# Shaping a minibinder to a helical site on a DUF4398 protein

A greasy stripe bordered by charges poses a chemical problem: a binder must cover the exposed hydrocarbon while accommodating the ionic groups beside it. This site, on a DUF4398 domain-containing protein from Marinobacter, presented valines, leucines and an isoleucine along a helical surface, flanked by arginines and glutamates. All structures and outcomes described here were computed, so they are plausible predictions that no measurement has verified.

Target sequence: MFSRVLPILVTGAFLTGCATNPGPKPDDQLASAQSALQSAANAGGEDTEPSMVAAAREKVATAESLITEERYGEARRLLEQAEVDARLAEARAETQKVRDELGDVRASIDSLRRNLENQN

Starting binder sequence: KIEKMMEAAEKMEDDDVEINIDEFIKLISDDDDDNDEFFEDIKELIDLINIFKNSDDDDDKSIILKLKSILFRLIGKFIKEKYFLKLRRRERNQ

The two are predicted to dock like this:
């Protein structure tokens, strides 16, 4: 039905991609994302937030693939997202540890009260 | 919002814990996030501190110090958690 082709803008049709600078390799962001994942694991994030940690690891793996393709901007964005996911998982795991400490203190208080009541 | 939470936490030094905690909870309650577990933990900590506040026993004073330490650390960890949750939501909305 439509036989018309509309070449609206052909400027930049010279796709000389080898002239495009892909920008800097995101080595710092990769190291930061991997460090954040290790910190999240050390805090217990794989138990507290297993899906979030898995998503962060997947983003790092995808970003590593993008780095081999010299797609550094896309890799950097994924690595920054992976770091935020890992830091959130770490923070939630750290909160749970403080909650566990509260539970331990509660148990100690209950034991102390029972001992005082028995002495009377 | 986070800066106000940090200021409220700093006001919870040794002497005015109950007053500062109530004001801090009101700040969080205006946040539409689900914070029920955090509020229950804070309420429990306040209740426990109040139980021992009227005692002159040295062991009870040590328990109060431990409870205050847990309270401040729980608030700090919660603020950190809310910060990264907000960042994560911004990334997903883009």
């Amino acid at each position: 039905m439509f036989s018309r082709v509309l070449p609206i803008l052909v400027t930049g049709a010279f796709l000389t991609g080898c002239a495009t600078n892909p920008g800097p390799k995101p080595d710092d962001q990769l190291a930061s994302a991997q460090s954040a994942l290790q910190s999240a694991a050390n805090a217990g994030g794989e138990d507290t937030e297993p899906s979030m940690v898995a998503a962060a690891r997947e983003k790092v793996a995808t970003a590593e693939s993008l780095i081999t393709e010299e797609r550094y901007g896309e890799a950097r964005r994924l690595l920054e997202q992976a770091e935020v996911d890992a830091r959130l998982a770490e923070a939630r795991a750290e909160t749970q540890k403080v909650r566990d400490e509260l539970g331990d203190v509660r148990a100690s208080i209950d034991s102390l009260r029972r001992n005082l009541e028995n002495q009377n | 919002k986070i800066e106000k939470m940090m200021e409220a936490a700093e006001k919870m030094e040794d002497d005015d814990v109950e007053i500062n905690i109530d004001e801090f909870i009101k700040l969080i309650s205006d946040d539409d996030d689900d914070n029920d577990e955090f509020f229950e933990d804070i309420k429990e900590l306040i209740d426990l501190i109040n139980i021992f506040k009227n005692s002159d026993d040295d062991d009870d004073k040590s328990i109060i110090l431990k409870l205050k330490s847990i309270l401040f650390r729980l608030i700090g960890k919660f603020i950190k958690e809310k910060y990264f949750l907000k960042l994560r939501r911004r990334e997903r909305n883009q």

The 94-residue binder met the site with its third and fourth helices. Each variant was made from, and compared with, the best design up to that point, called the working design. Changes always refer to the binder.

## 1. R73Q and E81P

With R73Q and E81P, predicted affinity was far lower than for the working design, and the variant was discarded. In the binder's fourth helix, Arg73 had formed a salt bridge with target Glu101, while Glu81 had paired with target Arg92 and hydrogen-bonded to target Thr95. The variant could not be placed reliably on the target, so its contacts are unknown. Proline lacks the backbone NH that a helix relies on, making it the likelier culprit, though it was not tested alone.

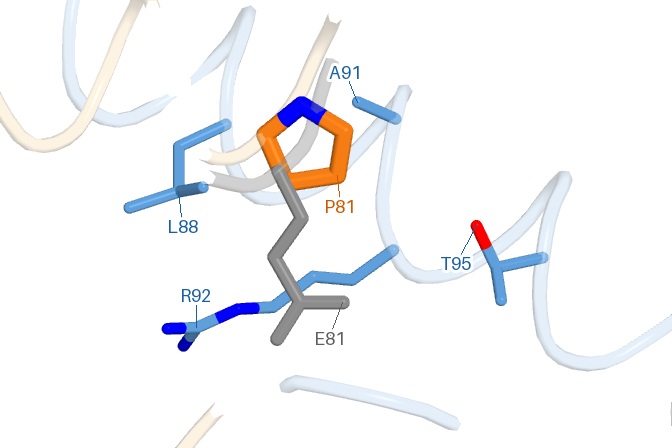
E81P beside target Leu88, Ala91, Arg92 and Thr95, with the old side chain gray, the new one orange and target residues blue. Each close-up shows one of several predicted models, with close polar atoms joined by dashes; the description keeps to bonds found in a majority of the models.

## 2. L45R and F84I

As for L45R with F84I, the binder was predicted to hold the target far more loosely, and both changes were dropped. Binder Leu45, in the third helix, had rested against target Leu102, which arginine only grazed. Binder Ile84 kept the phenylalanine's contacts with target Arg87 and Leu88, but nearby binder Leu87 lost target Val84. Putting a charge beside the hydrophobic stripe plausibly did much of the harm.

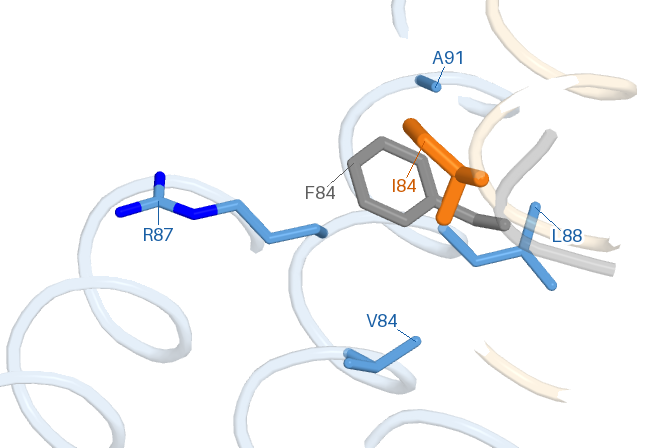
F84I beside target Val84, Arg87, Leu88 and Ala91.

## 3. L67V and R73K

All told, the L67V and R73K variant was expected to bind about the same, and the working design stayed. Shortening binder Leu67 to valine nearly removed its contact with target Val105. Binder Lys73 preserved the salt bridge to target Glu101 and also lay against target Val98. Either both changes mattered little or their effects canceled.

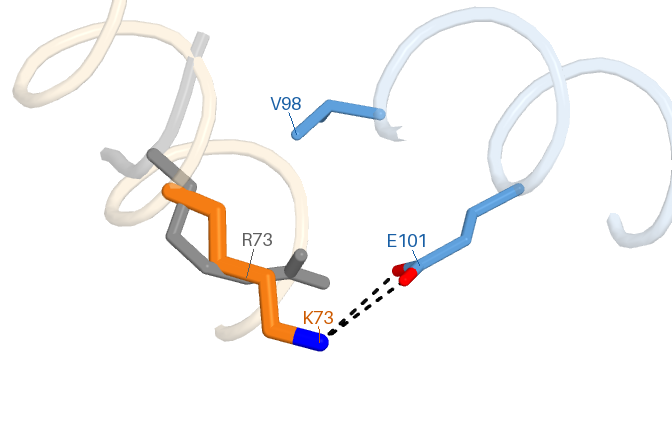
R73K beside target Val98 and Glu101.

## 4. L74R and F84Y

For L74R with F84Y, predicted binding went up, and this variant became the working design. Binder Leu74 had touched target Val98, and arginine extended that contact to target Thr95, although its charge came close to target Arg99. Binder Tyr84 met target Arg87 and Leu88, as phenylalanine had. Elsewhere, binder Glu44 reached target Leu102 and binder Lys80 paired with target Glu90. Broader contact may have outweighed the repulsion, but neither change could be credited alone.

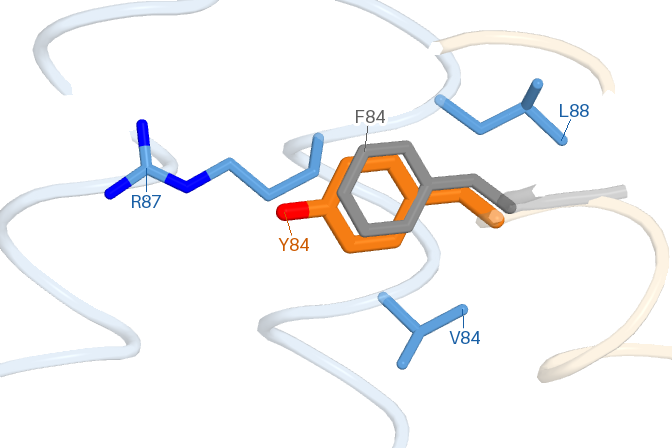
F84Y beside target Val84, Arg87 and Leu88.

## 5. F52R and R74F

The variant carrying F52R and R74F had lower predicted affinity and was set aside. Binder Arg52 still lay against target Ile109, as the phenylalanine had. Binder Phe74 kept target Thr95 and Val98 and replaced the clash of like charges at target Arg99 with a packing contact. These contacts did not explain the decline, though binder Asp41 and Glu44 both lost touch with target Leu102, hinting that the third helix had shifted.

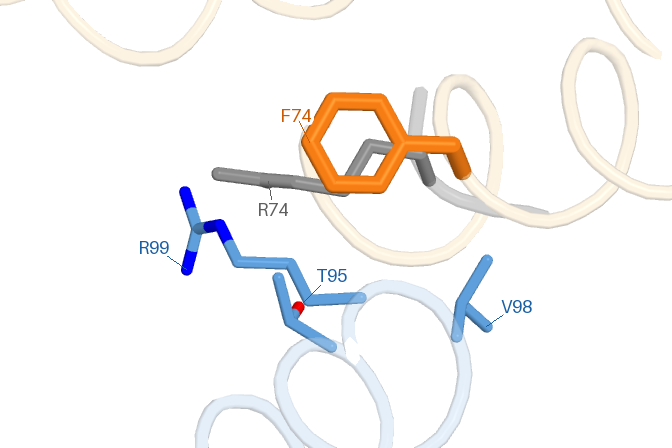
R74F beside target Thr95, Val98 and Arg99.

## 6. E37D and E81M

With E37D and E81M, the binder was modelled to hold the target about as tightly as the working design, which was retained. The shorter binder Asp37 maintained the salt bridge to target Arg99. Binder Met81 gave up the glutamate's ion pair with target Arg92 but still leaned against that side chain. An acid at position 81 therefore seemed dispensable.

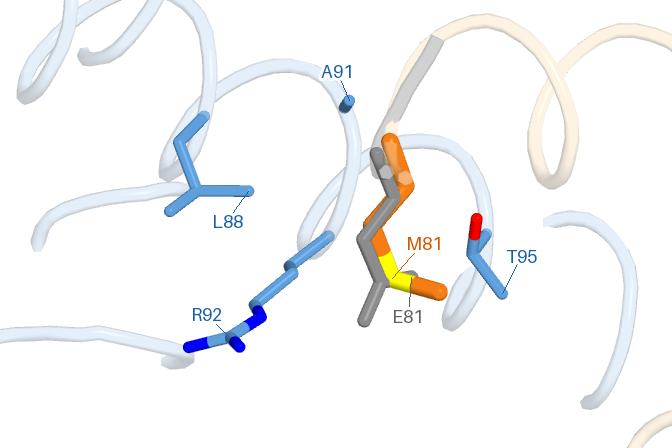
E81M beside target Leu88, Ala91, Arg92 and Thr95.

## 7. E81V and E91L

Overall, the E81V and E91L variant was predicted to bind more strongly, and both changes were carried forward. Binder Val81 exchanged the salt bridge to target Arg92 for nonpolar contact with target Ala91 and Arg92, while binder Asp34 took over the ion pair. Near the end of the fourth helix, binder Leu91 kept the glutamate's contacts with target Gln81 and Val84 and added target Glu80. Binder Arg88 lost its bridge to target Asp85 but gained contact with target Leu88.

Nonpolar side chains are easier to strip of water than carboxylates, which may explain why the pair suited this surface. Their separate contributions remained unknown.

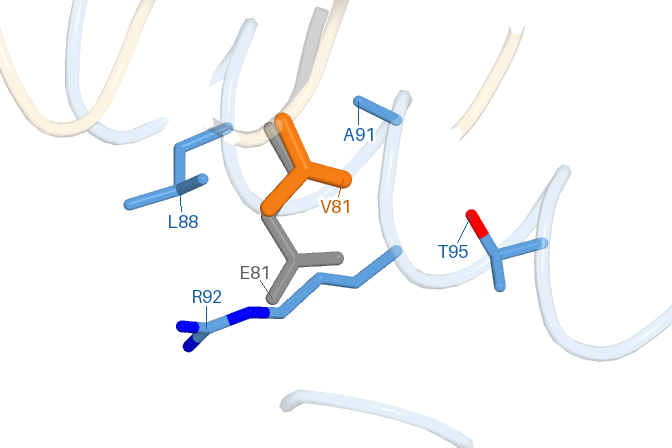
E81V beside target Leu88, Ala91, Arg92 and Thr95.

## 8. L45I and L48Y

For L45I with L48Y, computed binding was essentially flat, and neither change was kept. Binder Ile45 covered target Leu102 as leucine had. Binder Tyr48 kept target Ile109 and also reached target Arg106. However, binder Glu44 no longer lay against that arginine and binder Ile70 lost target Val105, so the larger ring may have merely redistributed contact.

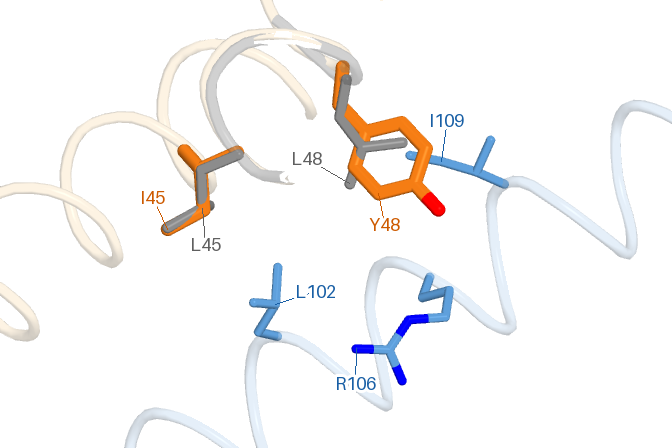
L48Y and L45I beside target Leu102, Arg106 and Ile109.

## 9. K66L and Y84Q

Predicted affinity with K66L and Y84Q was similar to that of the working design, which stayed in place. Binder Leu66 touched target Val105 just as lysine had, suggesting that the lysine's hydrocarbon stem already served this purpose. Binder Gln84 lost the tyrosine's contact with target Val84 but retained target Arg87 and Leu88. An aromatic ring did not appear essential there.

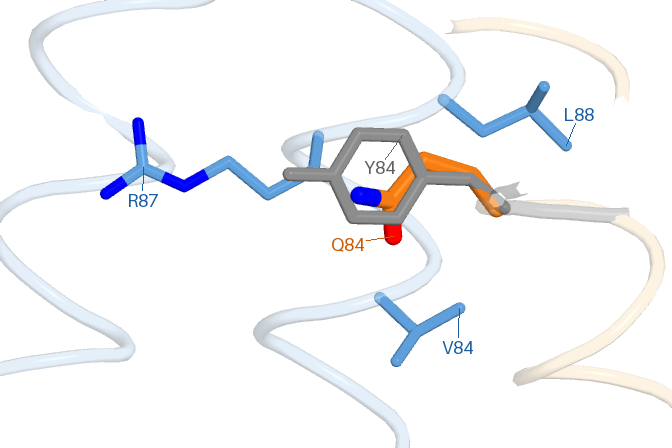
Y84Q beside target Val84, Arg87 and Leu88.

## 10. E37A and R73F

As for E37A with R73F, the expected grip on the target was little changed, and the variant was not adopted. Binder Ala37 lost the salt bridge to target Arg99 and scarcely reached it. Binder Phe73 kept target Val98 but could not pair with target Glu101, which binder Lys66 engaged instead. Neighboring charges, including binder Asp41 near target Arg99, probably cushioned both losses.

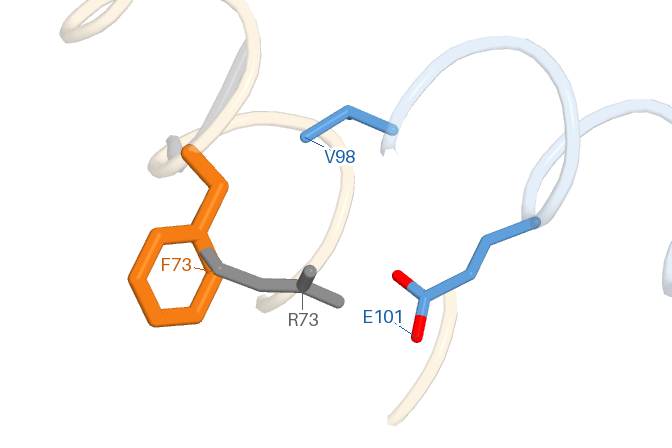
R73F beside target Val98 and Glu101.

## 11. D34V and E37Y

On balance, the D34V and E37Y variant was predicted to bind more weakly, and it was discarded. Binder Asp34 and Glu37 had paired with target Arg92 and Arg99, respectively, whereas neither replacement made lasting contact. Binder Asp41 also lost target Leu102. Since alanine had been tolerated at 37, the cost might have come from losing Asp34, removing both acids together, or accommodating the bulky tyrosine.

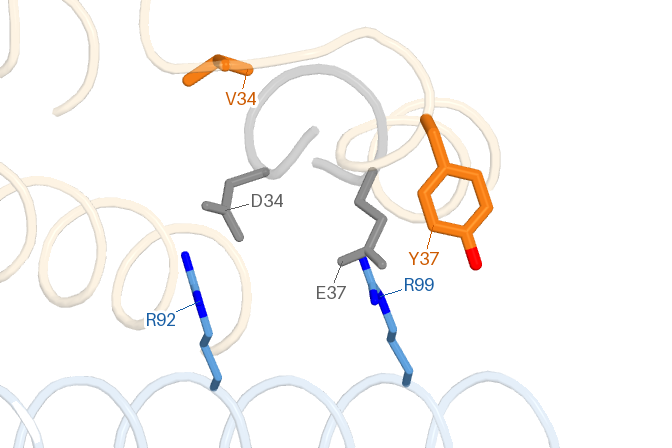
E37Y and D34V with target Arg92 and Arg99.

## 12. L48Y and K66R

For L48Y with K66R, predicted binding stayed about level, leaving the working design unchanged. Binder Tyr48 again added target Arg106 to its contact with target Ile109, and binder Glu44 again stopped lying against that arginine. Binder Arg66 met target Val105 as lysine had, consistent with a position that mainly needed some hydrocarbon length.

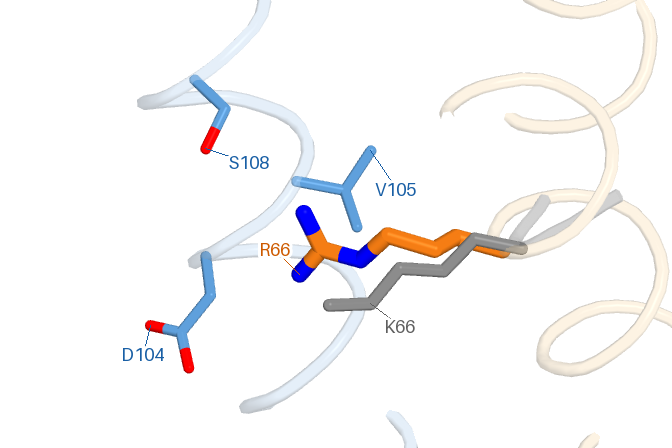
K66R beside target Asp104, Val105 and Ser108.

## 13. L48Y and S55M

The variant with L48Y and S55M had similar computed affinity and was not carried forward. This time binder Tyr48 touched only target Ile109, like the leucine. Binder position 55, in a loop, made no persistent contact as serine or methionine. Binder Ile63 lost target Ile109, and binder Leu67 and Ile70 lost target Val105. The contacts did not reveal why those losses cost so little.

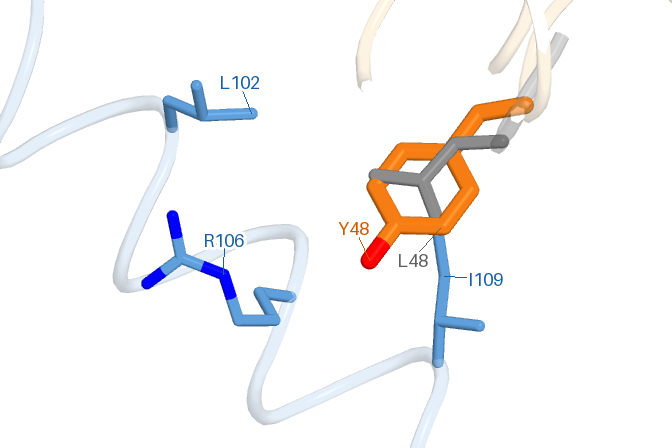
L48Y beside target Leu102, Arg106 and Ile109.

## 14. F52E and I70V

With F52E and I70V, the binder was expected to hold the target much as before, so the working design stood. Binder Glu52 traded the phenylalanine's contact with target Ile109 for a salt bridge to target Arg113. The smaller binder Val70 retained target Leu102 but lost target Glu101 and Val105, while binder Lys66 paired with that glutamate. The new ion pairs may have offset the reduced packing.

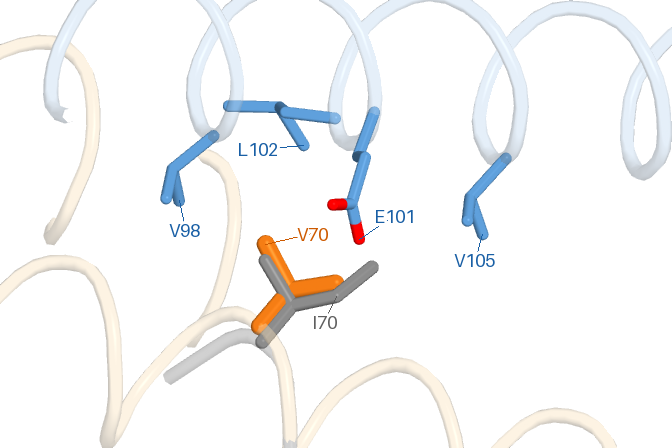
I70V beside target Val98, Glu101, Leu102 and Val105.

## 15. D41Q and R88F

Taken together, D41Q and R88F were predicted to weaken binding, and both were dropped. Binder Gln41 kept target Leu102 but lost the aspartate's salt bridge and contact with target Arg99. Binder Phe88 retained target Leu88 but shifted from target Val84 to Asp85, an acid that a nonpolar ring cannot neutralize. The bridge from binder Asp34 to target Arg92 also disappeared, as did binder Glu44's contact with target Leu102. Poorer charge matching was a plausible cause, and either change could have contributed.

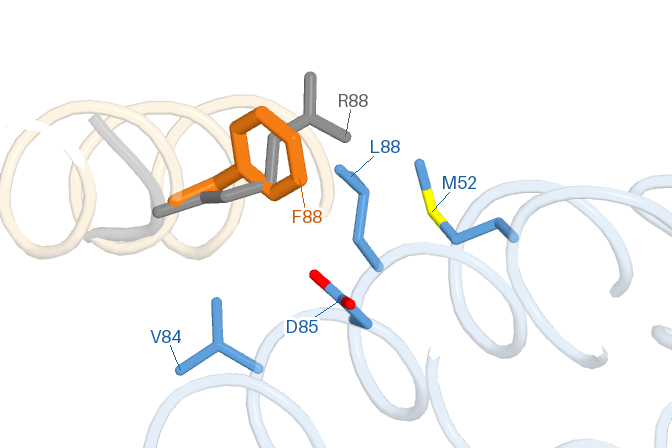
R88F beside target Met52, Val84, Asp85 and Leu88.

## 16. L45M and L87M

For L45M with L87M, modelled binding was about flat, and the working design was retained. Binder Met45 covered target Leu102 and binder Met87 covered target Val84, as the leucines had. Binder Asp41 and Glu44 lost some packing, while binder Arg92 no longer sat near the like charge of target Lys59. Flexible, nonpolar methionine seemed an adequate substitute at both positions.

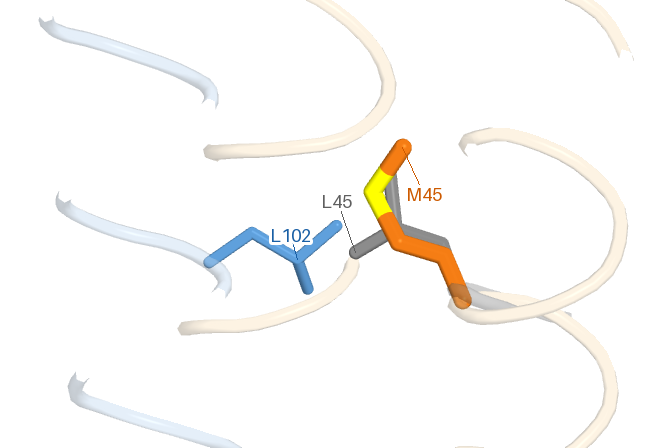
L45M beside target Leu102.

## The resulting design

The best design was variant 7, which carried L74R, E81V, F84Y and E91L. It was predicted to bind better than the starting design, with a confidently modelled interface.

Final binder sequence: KIEKMMEAAEKMEDDDVEINIDEFIKLISDDDDDNDEFFEDIKELIDLINIFKNSDDDDDKSIILKLKSILFRRIGKFIKVKYYLKLRRRLRNQ

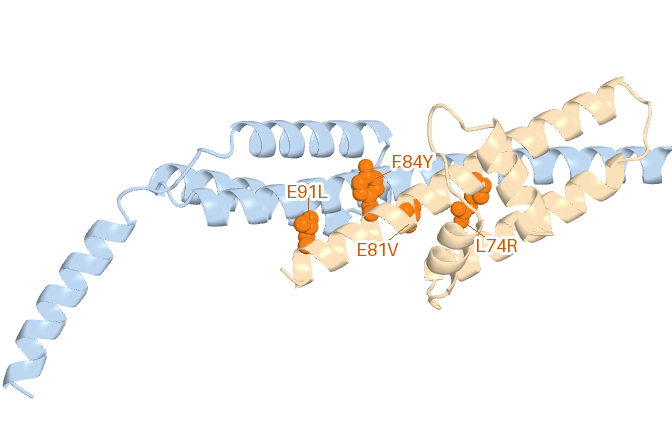
The whole final complex, with the target pale blue, the binder pale orange and side chains that differ from the start as orange spheres.

## What this target wants from a binder

The predictions favored nonpolar cover along the target's stripe. Binder position 45 accepted leucine, isoleucine or methionine against target Leu102, while binder Leu48, Phe52, Ile63, Leu67 and Ile70 covered the stretch from target Leu102 to Ile109, with some tolerance for substitution. Farther along, the favored pairs were binder Arg74 with Tyr84, and binder Val81 with Leu91. Together with binder Leu85, Leu87 and Arg88, these covered target Val84, Leu88, Ala91 and Val98.

Along the edges, the predictions favored keeping binder Asp34 and Asp41 opposite target Arg92 and Arg99, although the acid at 37 seemed replaceable. Binder Glu44 faced target Arg106, binder Lys77 and Lys80 faced target Glu94, and a basic side chain at binder position 66 or 73 could serve target Glu101.

The predictions argued against proline within the fourth helix, a charge at binder position 45, and stripping away the acids facing the target's arginines. Phenylalanine at binder position 74 or 88 appeared only in weaker variants, and tyrosine at 48 brought no evident gain. Because changes came in pairs, these preferences remain inferences about each position.